The target was thymidine kinase from Kyrpidia, or possibly one domain of it: MKTVKAAMRPGTSILIVGAMGVGKTTTARVLEQNYGYRRYSLAEPIHRVVETAFPWLKDEAKSIRRTYLQRTGAFLRSFVPNPILRHAEAALENSTGPLVIDDGRTVEEAEWARERGMAVVVLTCEDDERRRRLLARDGALPGPIAFKDATEQEWTRVQAPRVDTTHLSPAEAALALLAAIDL

The starting binder was a nanobody, numbered sequentially along its chain: QVQLQESGGGLVQAGGSLRVSCAASGRTSGGYNLAWFRQAPGKEREFLAAMFRNGVALYGDSVRGRFTISRDYAKNSVDLQLDGLRPEDTAVYYCAAISARYFSRRADEYAYWGQGTQVTVSS

Modelled complex:
């Protein structure tokens, strides 16, 4: 049995908010694999800019690429957050089923999601465990600036249910997340 | 503010069973997630199980398959059935509450605690 019927909320798209390394993407993968969600990333336009402007980065370490993505994202959001959210809005409108957006970071993104009837959930994780997860995933830790980037701290101001993933598997985090939005 | 009262602890022989109950008073129906922890002498509090408002339960690794959490709507209580008890299950069993908007397995995230009920398993 791969499907958990009792926890389903079909038709409600989700924005997952949290700092890097809290388990947003792994939790979203469970939602996609087992609960009928399609994953979507706000970062897609940022990746396209970085790939176009800095094509040599494809051969660099992931930690170096992350710094460029974070700086480019901050730069683009300093002008107009609407282009990124307009891409997300089109994806939401064109989807045949519920979306899970796995890279929410800001209060503005959370408010955008709520205005469109999405559920918002914050994932948290103890800093030592986040560091461990990032090291295991990437082979290196991000630099101090990238780890403490303003978008990596703004989740503290997002008013939404919270799930502490420090001691949860991705499957348990998905169950807790679905229970939290059932409020 | 919520007040929690545990009951049902006691002495039981190895292999036996007990049922511990957590009665919540105040305005708790929908305001809090309830969880069970235990603390053996000289050890940190260990997460055992949590019950969400929608009936979903999560279990700690050490007790999966032996302990069962359930809600009694008539008594407004959350119960933990302890089966297959072993001497190493001897501990004070605590009920704890956290805002329904939160979930964590970490004891230091829980705001409200009962007084605890002693479970002692003889060999």
């Amino acid at each position: 049995m791969k499907t958990v019927k009792a926890a389903m909320r079909p038709g409600t798209s989700i924005l997952i908010v949290g700092a890097m390394g809290v388990g947003k993407t792994t939790t979203a993968r469970v939602l996609e694999q087992n609960y009928g969600y399609r994953r979507y990333s706000l970062a897609e336009p940022i990746h396209r800019v970085v790939e176009t402007a800095f094509p040599w980065l494809k051969d660099e370490a992931k930690s170096i690429r992350r710094t460029y993505l974070q700086r480019t994202g901050a730069f683009l959001r300093s002008f107009v957050p609407n282009p990124i959210l307009r891409h997300a809005e089109a994806a939401l409108e064109n989807s045949t089923g519920p979306l899970v957006i796995d890279d929410g970071r800001t209060v503005e993104e959370a408010e955008w999601a709520r205005e469109r009837g999405m559920a918002v959930v914050v994932l948290t994780c103890e800093d030592d465990e986040r560091r461990r997860r990032l090291l295991a995933r990437d082979g290196a830790l991000p630099g101090p600036i990238a780890f403490k980037d303003a978008t990596e701290q703004e989740w503290t101001r997002v008013q939404a249910p919270r799930v502490d993933t420090t001691h949860l598997s991705p499957a348990e985090a998905a169950l807790a997340l679905l229970a939290a939005i059932d409020l | 503010q919520v007040q929690l009262q545990e009951s049902g602890g006691g002495l039981v022989q190895a292999g036996g069973s007990l049922r511990v109950s957590c009665a919540a008073s105040g305005r708790t129906s929908g305001g809090y997630n309830l969880a069970w922890f235990r603390q053996a002498p000289g050890k940190e509090r260990e997460f055992l199980a949590a019950m969400f408002r929608n009936g979903v339960a999560l279990y700690g690794d050490s007790v999966r398959g032996r302990f069962t959490i359930s809600r009694d709507y008539a008594k407004n209580s959350v119960d933990l059935q302890l089966d297959g008890l072993r001497p190493e299950d001897t501990a004070v069993y605590y009920c704890a509450a956290i805002s329904a908007r939160y979930f964590s397995r970490r004891a230091d995230e829980y705001a409200y605690w009962g007084q605890g009920t002693q479970v002692t398993v003889s060999s």

All structures and effects on binding described here were inferred by computation, not observed in experiments.

The first variant carried L58M, in CDR2 of the binder, where the leucine rested against E172 on a target helix. Predicted affinity was higher, and the variant became the parent sequence. Methionine kept the E172 contact and also reached target L168, probably because its longer, unbranched side chain could extend toward that hydrophobic neighbour.

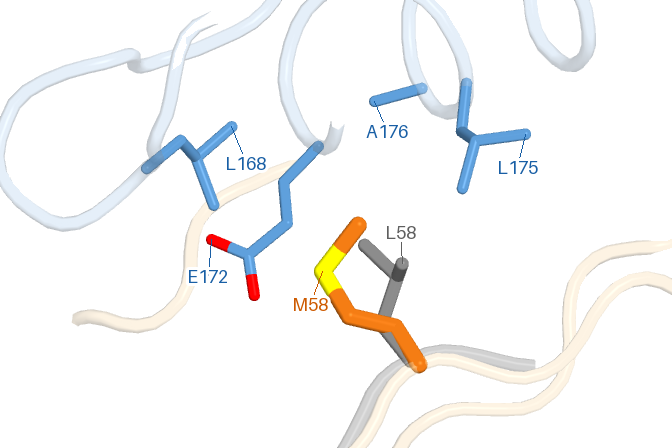
L58M beside target L168, E172, L175 and A176, with the old side chain in gray, the new one in orange and target residues in blue. Throughout, dashed lines are the polar contacts of just the one model drawn; the text follows the consensus of the predictions, so the two can differ.

F52I replaced a CDR2 phenylalanine that lay against A176 and A179 on the same target helix. This gave much lower predicted affinity, and the parent sequence was kept. The variant could not be placed reliably on the target. Alanines leave a shallow surface, which a flat ring may cover better than a shorter, branched side chain.

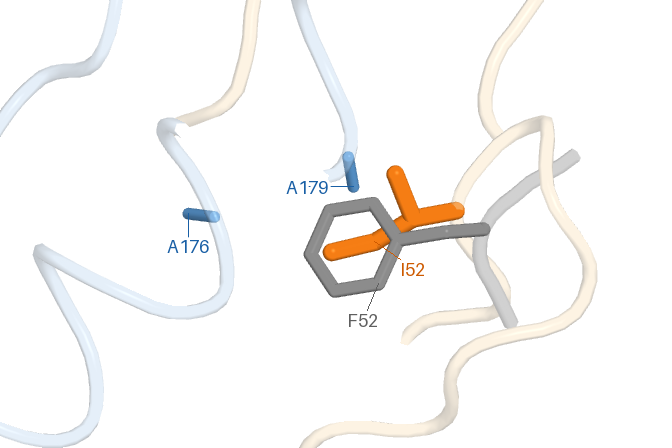
F52I with target A176 and A179.

In CDR1, S29I changed a serine that had no consistent contact with the target. Predicted affinity rose, and I29 was carried forward. The isoleucine made no consistent contact either, and binder R105 lost a hydrogen bond to the backbone of target H167, so the contacts did not explain the gain.

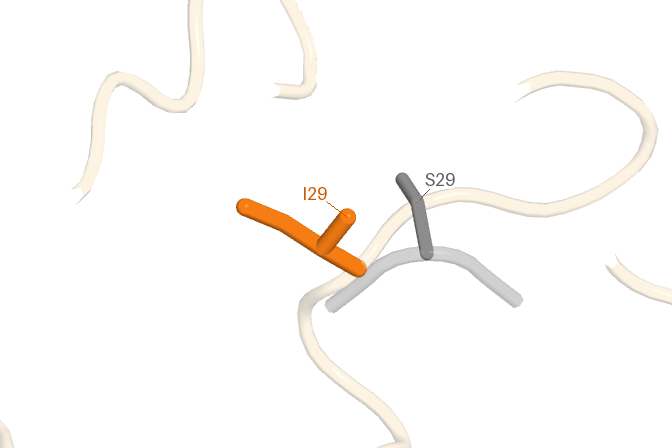
S29I, with no target residue near enough to be drawn.

The next variant combined M58L+R105V+A111D. In the parent sequence, M58 touched target E172, while R105 in CDR3 formed a salt bridge with E172 and lay against target H167 and L168. A111, also in CDR3, had no lasting contact. Predicted affinity was lower, and none of the substitutions was retained. L58 still touched E172 and D111 stayed clear of the target. V105 kept the H167 and L168 contacts but lost the salt bridge, and binder D61 no longer lay near the like charge of E172. Undoing L58M and removing a polar interaction may both have contributed, but their effects could not be separated.

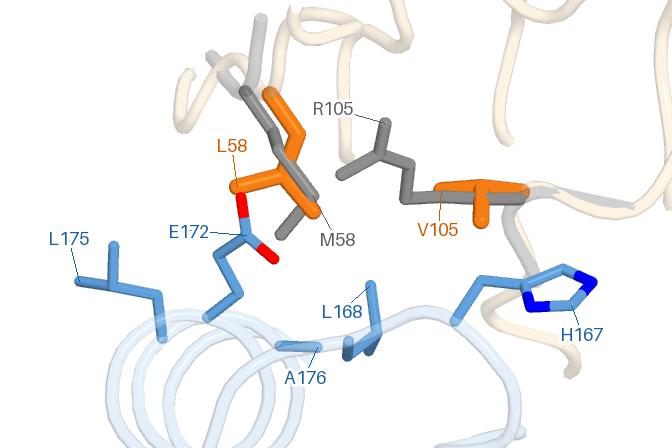
M58L and R105V with target H167, L168, E172, L175 and A176.

R101P altered a CDR3 residue whose backbone was hydrogen-bonded to that of R162, in a target strand. The variant had far lower predicted affinity and was set aside. The backbone bond survived, but binder R106 lost contact with target E126. Proline restricts backbone geometry and may have strained the loop where it met the strand.

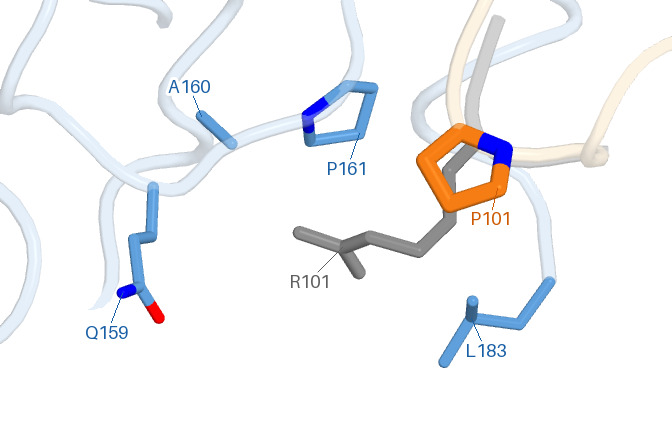
R101P with target Q159, A160, P161 and L183.

R105Y exchanged the arginine that touched target H167 and L168 and paired with E172. Predicted affinity fell sharply, leaving the parent sequence in place. No dependable binding arrangement emerged, so new contacts could not be assigned. A bulky, rigid ring may have been hard to accommodate against this target loop.

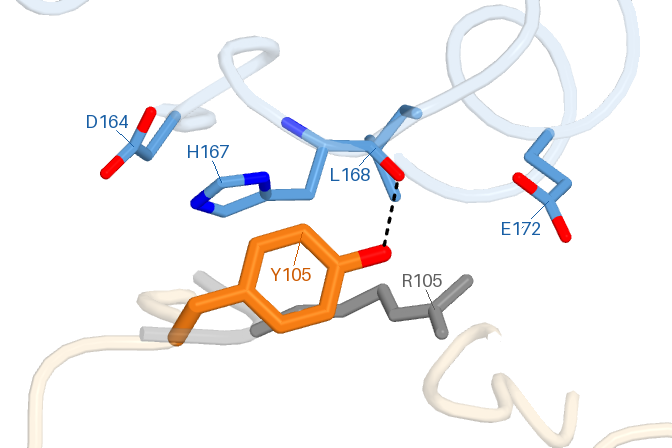
R105Y with target D164, H167, L168 and E172.

The neighbouring CDR3 serine, which sat against target D164 and hydrogen-bonded to it, was changed by S104E. The result was much lower predicted affinity, and the serine was kept. The modelled position of this variant was uncertain. Glutamate would have replaced a small hydrogen-bond donor with a larger, negative group beside an aspartate, making repulsion and crowding plausible causes.

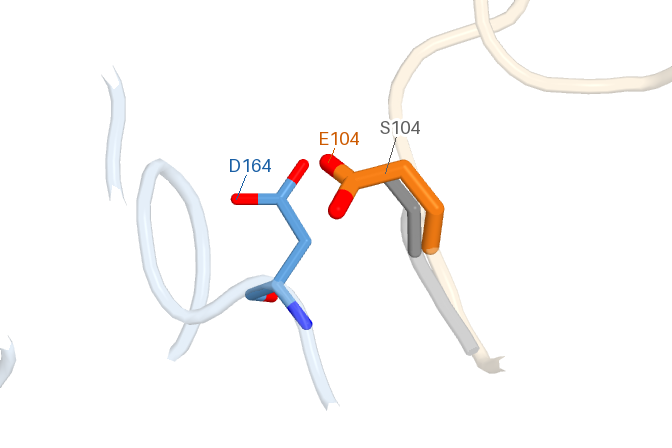
S104E beside target D164, with the variant superimposed on the earlier design's pose.

R105N again replaced the arginine that contacted target H167 and L168 and formed the salt bridge with E172. Predicted affinity was higher, and this became the parent sequence. Asparagine gave up the salt bridge but stayed against H167 and L168 and formed a hydrogen bond to the H167 backbone. The positive charge was therefore dispensable in the model. A compact polar side chain seemed to suit the loop, offering a hydrogen bond that valine could not, without the bulk of tyrosine.

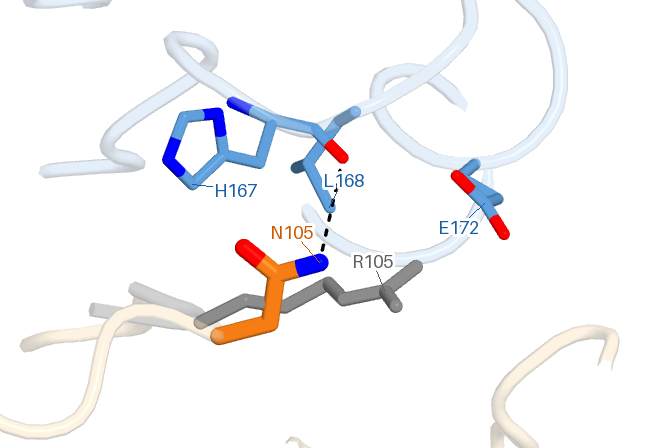
R105N with target H167, L168 and E172.

V56T+M58Q+N105R changed CDR2 and CDR3 together. Beforehand, V56 touched target L175, M58 touched E172 and L175, and N105 lay against H167 and L168 with its hydrogen bond to the H167 backbone. Predicted affinity was far lower, and the combination was dropped. T56 only grazed target A179, while Q58 touched E172 and hydrogen-bonded to its backbone, leaving neither against L175. R105 restored the salt bridge but lacked the H167 bond. Reversing R105N probably accounted for some of the decline, and the loss of hydrophobic cover over L175 may have added to it.

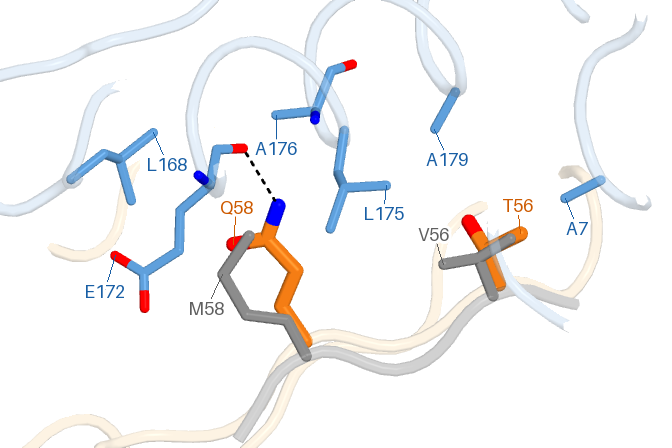
M58Q and V56T with target A7, L168, E172, L175, A176 and A179.

A57T enlarged a CDR2 alanine that only brushed target L175. Predicted affinity was essentially unchanged, and the substitution was not adopted. Threonine made the same marginal contact, which suggested that this side chain contributed little. Binder M58 lost its contact with L175, at no evident cost.

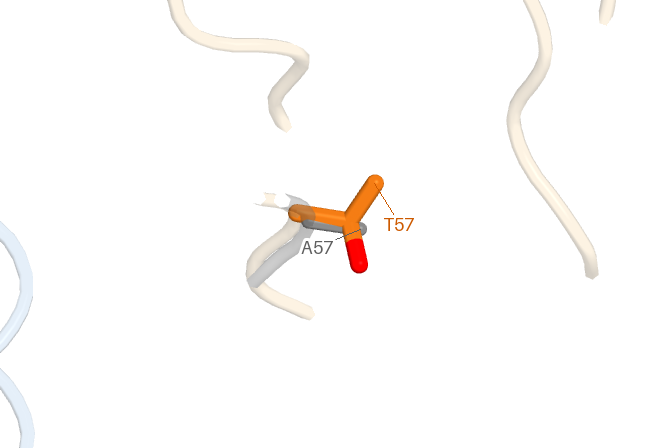
A57T, with no target residue close enough to appear.

Another variant carried L34M+V56S+R101M. L34 in CDR1 had no regular contact with the target, V56 rested on target L175, and R101 shared its backbone hydrogen bond with target R162. Together the substitutions gave higher predicted affinity, and all three entered the parent sequence. M34 remained out of contact, and S56 only lightly met L175 and A179. M101 kept the backbone bond and gained a contact with target P161, whose nonpolar ring is a reasonable partner for methionine. That contact may have helped, although no substitution was tested alone. The gain also showed that a small polar residue could be tolerated at position 56.

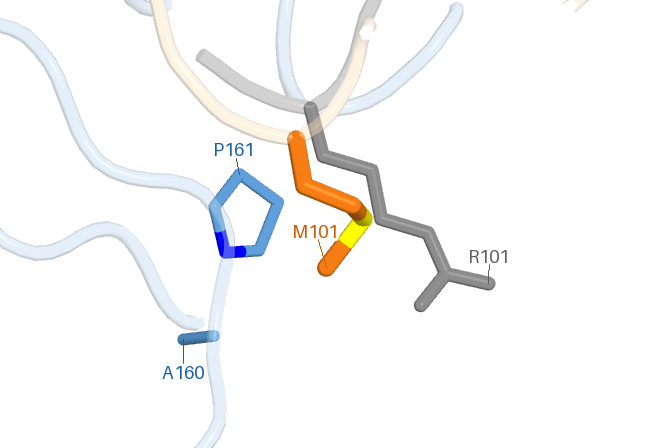
R101M with target A160 and P161.

F52Y added a hydroxyl to the binder ring that now covered target L175, A176 and A179. Predicted affinity dropped steeply, and phenylalanine was retained. Tyrosine still touched the alanines but no longer L175. Binder F103 also shifted, leaving target L168 and A176 for V163, A179 and A180. The hydroxyl probably fitted poorly on this nonpolar surface and disturbed the neighbouring packing. Together with F52I, this suggested that both shape and hydrophobicity mattered here.

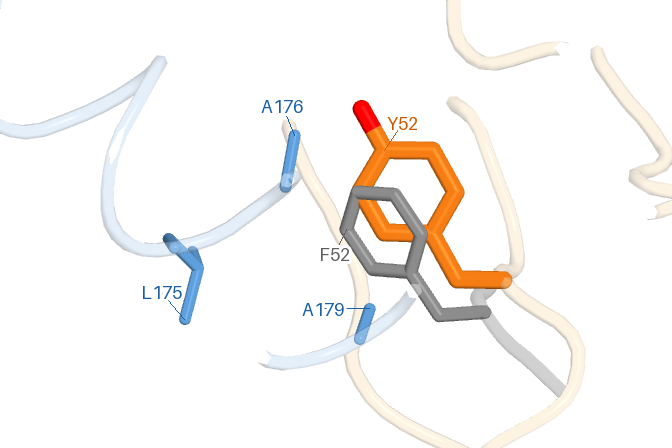
F52Y with target L175, A176 and A179.

G30S gave a side chain to a CDR1 glycine that made no sustained contact with the target. There was no appreciable change in predicted affinity, and the parent sequence stood. Serine likewise stayed out of contact, consistent with a position outside the interface.

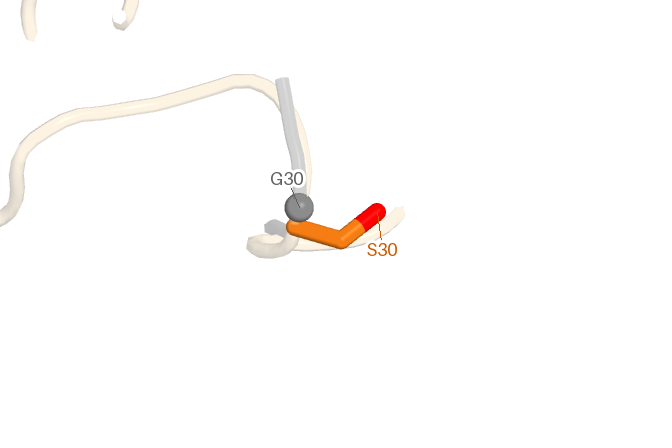
G30S, with no target residue within drawing range.

In CDR3, Y102D replaced a tyrosine that lay against target R162. Predicted affinity was much lower, so the tyrosine stayed. Aspartate scarcely reached R162 and formed no salt bridge, despite its opposite charge. The broad aromatic ring probably gave the arginine a packing surface that a short carboxylate could not replace.

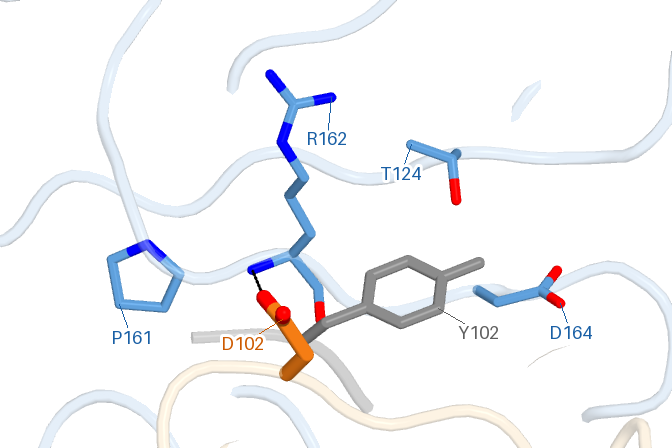
Y102D with target T124, P161, R162 and D164.

A57T was then tried in the updated parent sequence, where the alanine still made only glancing contact with target L175. Predicted affinity again stayed about level, and the alanine was kept. Threonine remained just as peripheral, so the nearby V56S substitution had apparently not given it a larger role.

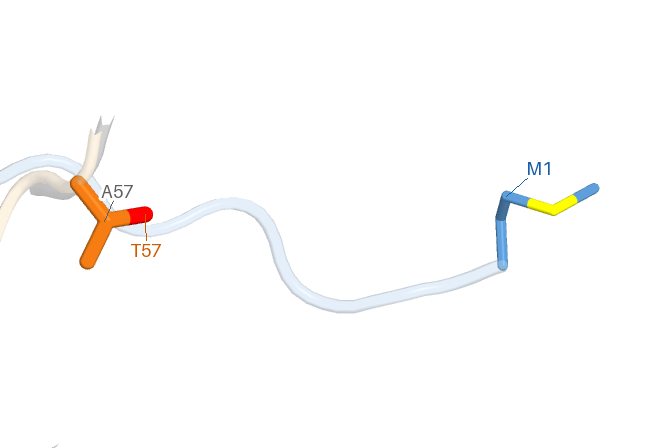
A57T with target M1.

F103W enlarged a CDR3 residue whose backbone was hydrogen-bonded to those of target R162 and D164, and whose ring contacted target L168 and A176. The substitution led to far lower predicted affinity and was not carried forward. Tryptophan preserved these interactions, and binder M101 gained a contact with target A160. However, binder N105 lost its packing against H167 and L168, and binder R106 lost a salt bridge with target E126. The larger ring probably found room by displacing the following part of CDR3.

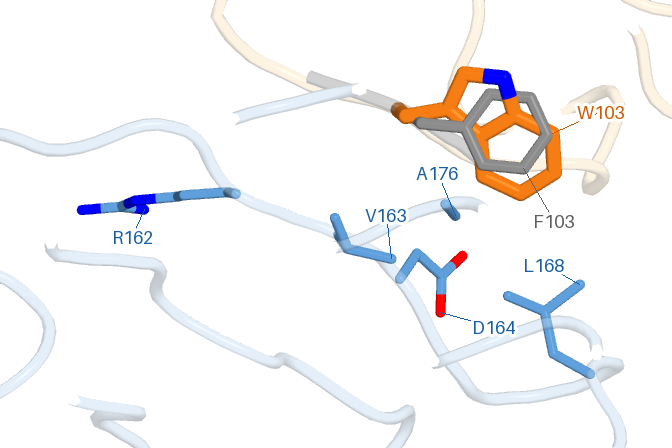
F103W with target R162, V163, D164, L168 and A176.

The best design overall carried S29I+L34M+V56S+L58M+R101M+R105N, with a confidently modelled interface and far higher predicted affinity than the starting nanobody: QVQLQESGGGLVQAGGSLRVSCAASGRTIGGYNMAWFRQAPGKEREFLAAMFRNGSAMYGDSVRGRFTISRDYAKNSVDLQLDGLRPEDTAVYYCAAISAMYFSNRADEYAYWGQGTQVTVSS

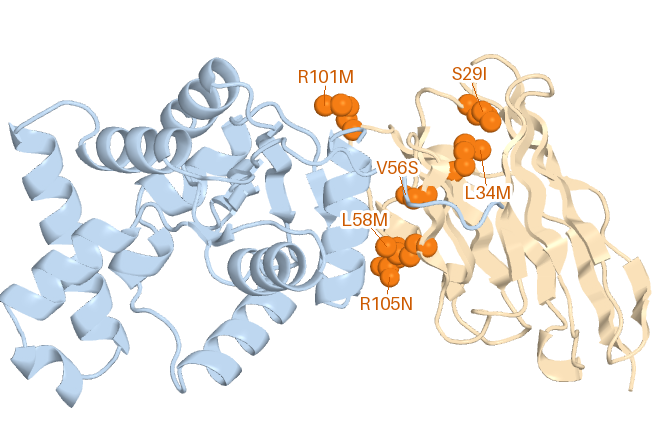
The whole final complex, with the target in pale blue, the binder in pale orange and the side chains that differ from the start as orange spheres.

Taken together, the predictions favored a binder that paired its CDR3 backbone with the target strand at R162 and D164 and covered the nearby helix with hydrophobic side chains. On the helix, they favored phenylalanine at binder position 52, over L175, A176 and A179, and flexible methionine at 58, reaching L168, E172 and L175. In CDR3, they favored tyrosine at 102 against R162, phenylalanine at 103 against L168 and A176, a small hydrogen-bond donor at 104 for D164, and a compact amide at 105 for the H167 backbone. Methionine at 101 was supported only as part of a combination, and the benefit of I29 remained unexplained. Binder R64 formed a salt bridge with target E172, as did R106 with E126 and D164, but neither arginine was varied.

The predictions argued against isoleucine or tyrosine at 52, proline at 101, acidic residues at 102 or 104, and bulkier side chains such as tryptophan at 103 or tyrosine at 105. Small substitutions at 30 and 57 made little difference. At the centre of this interface, the models favored side chains that fitted closely without disturbing their neighbours, even at the expense of a salt bridge.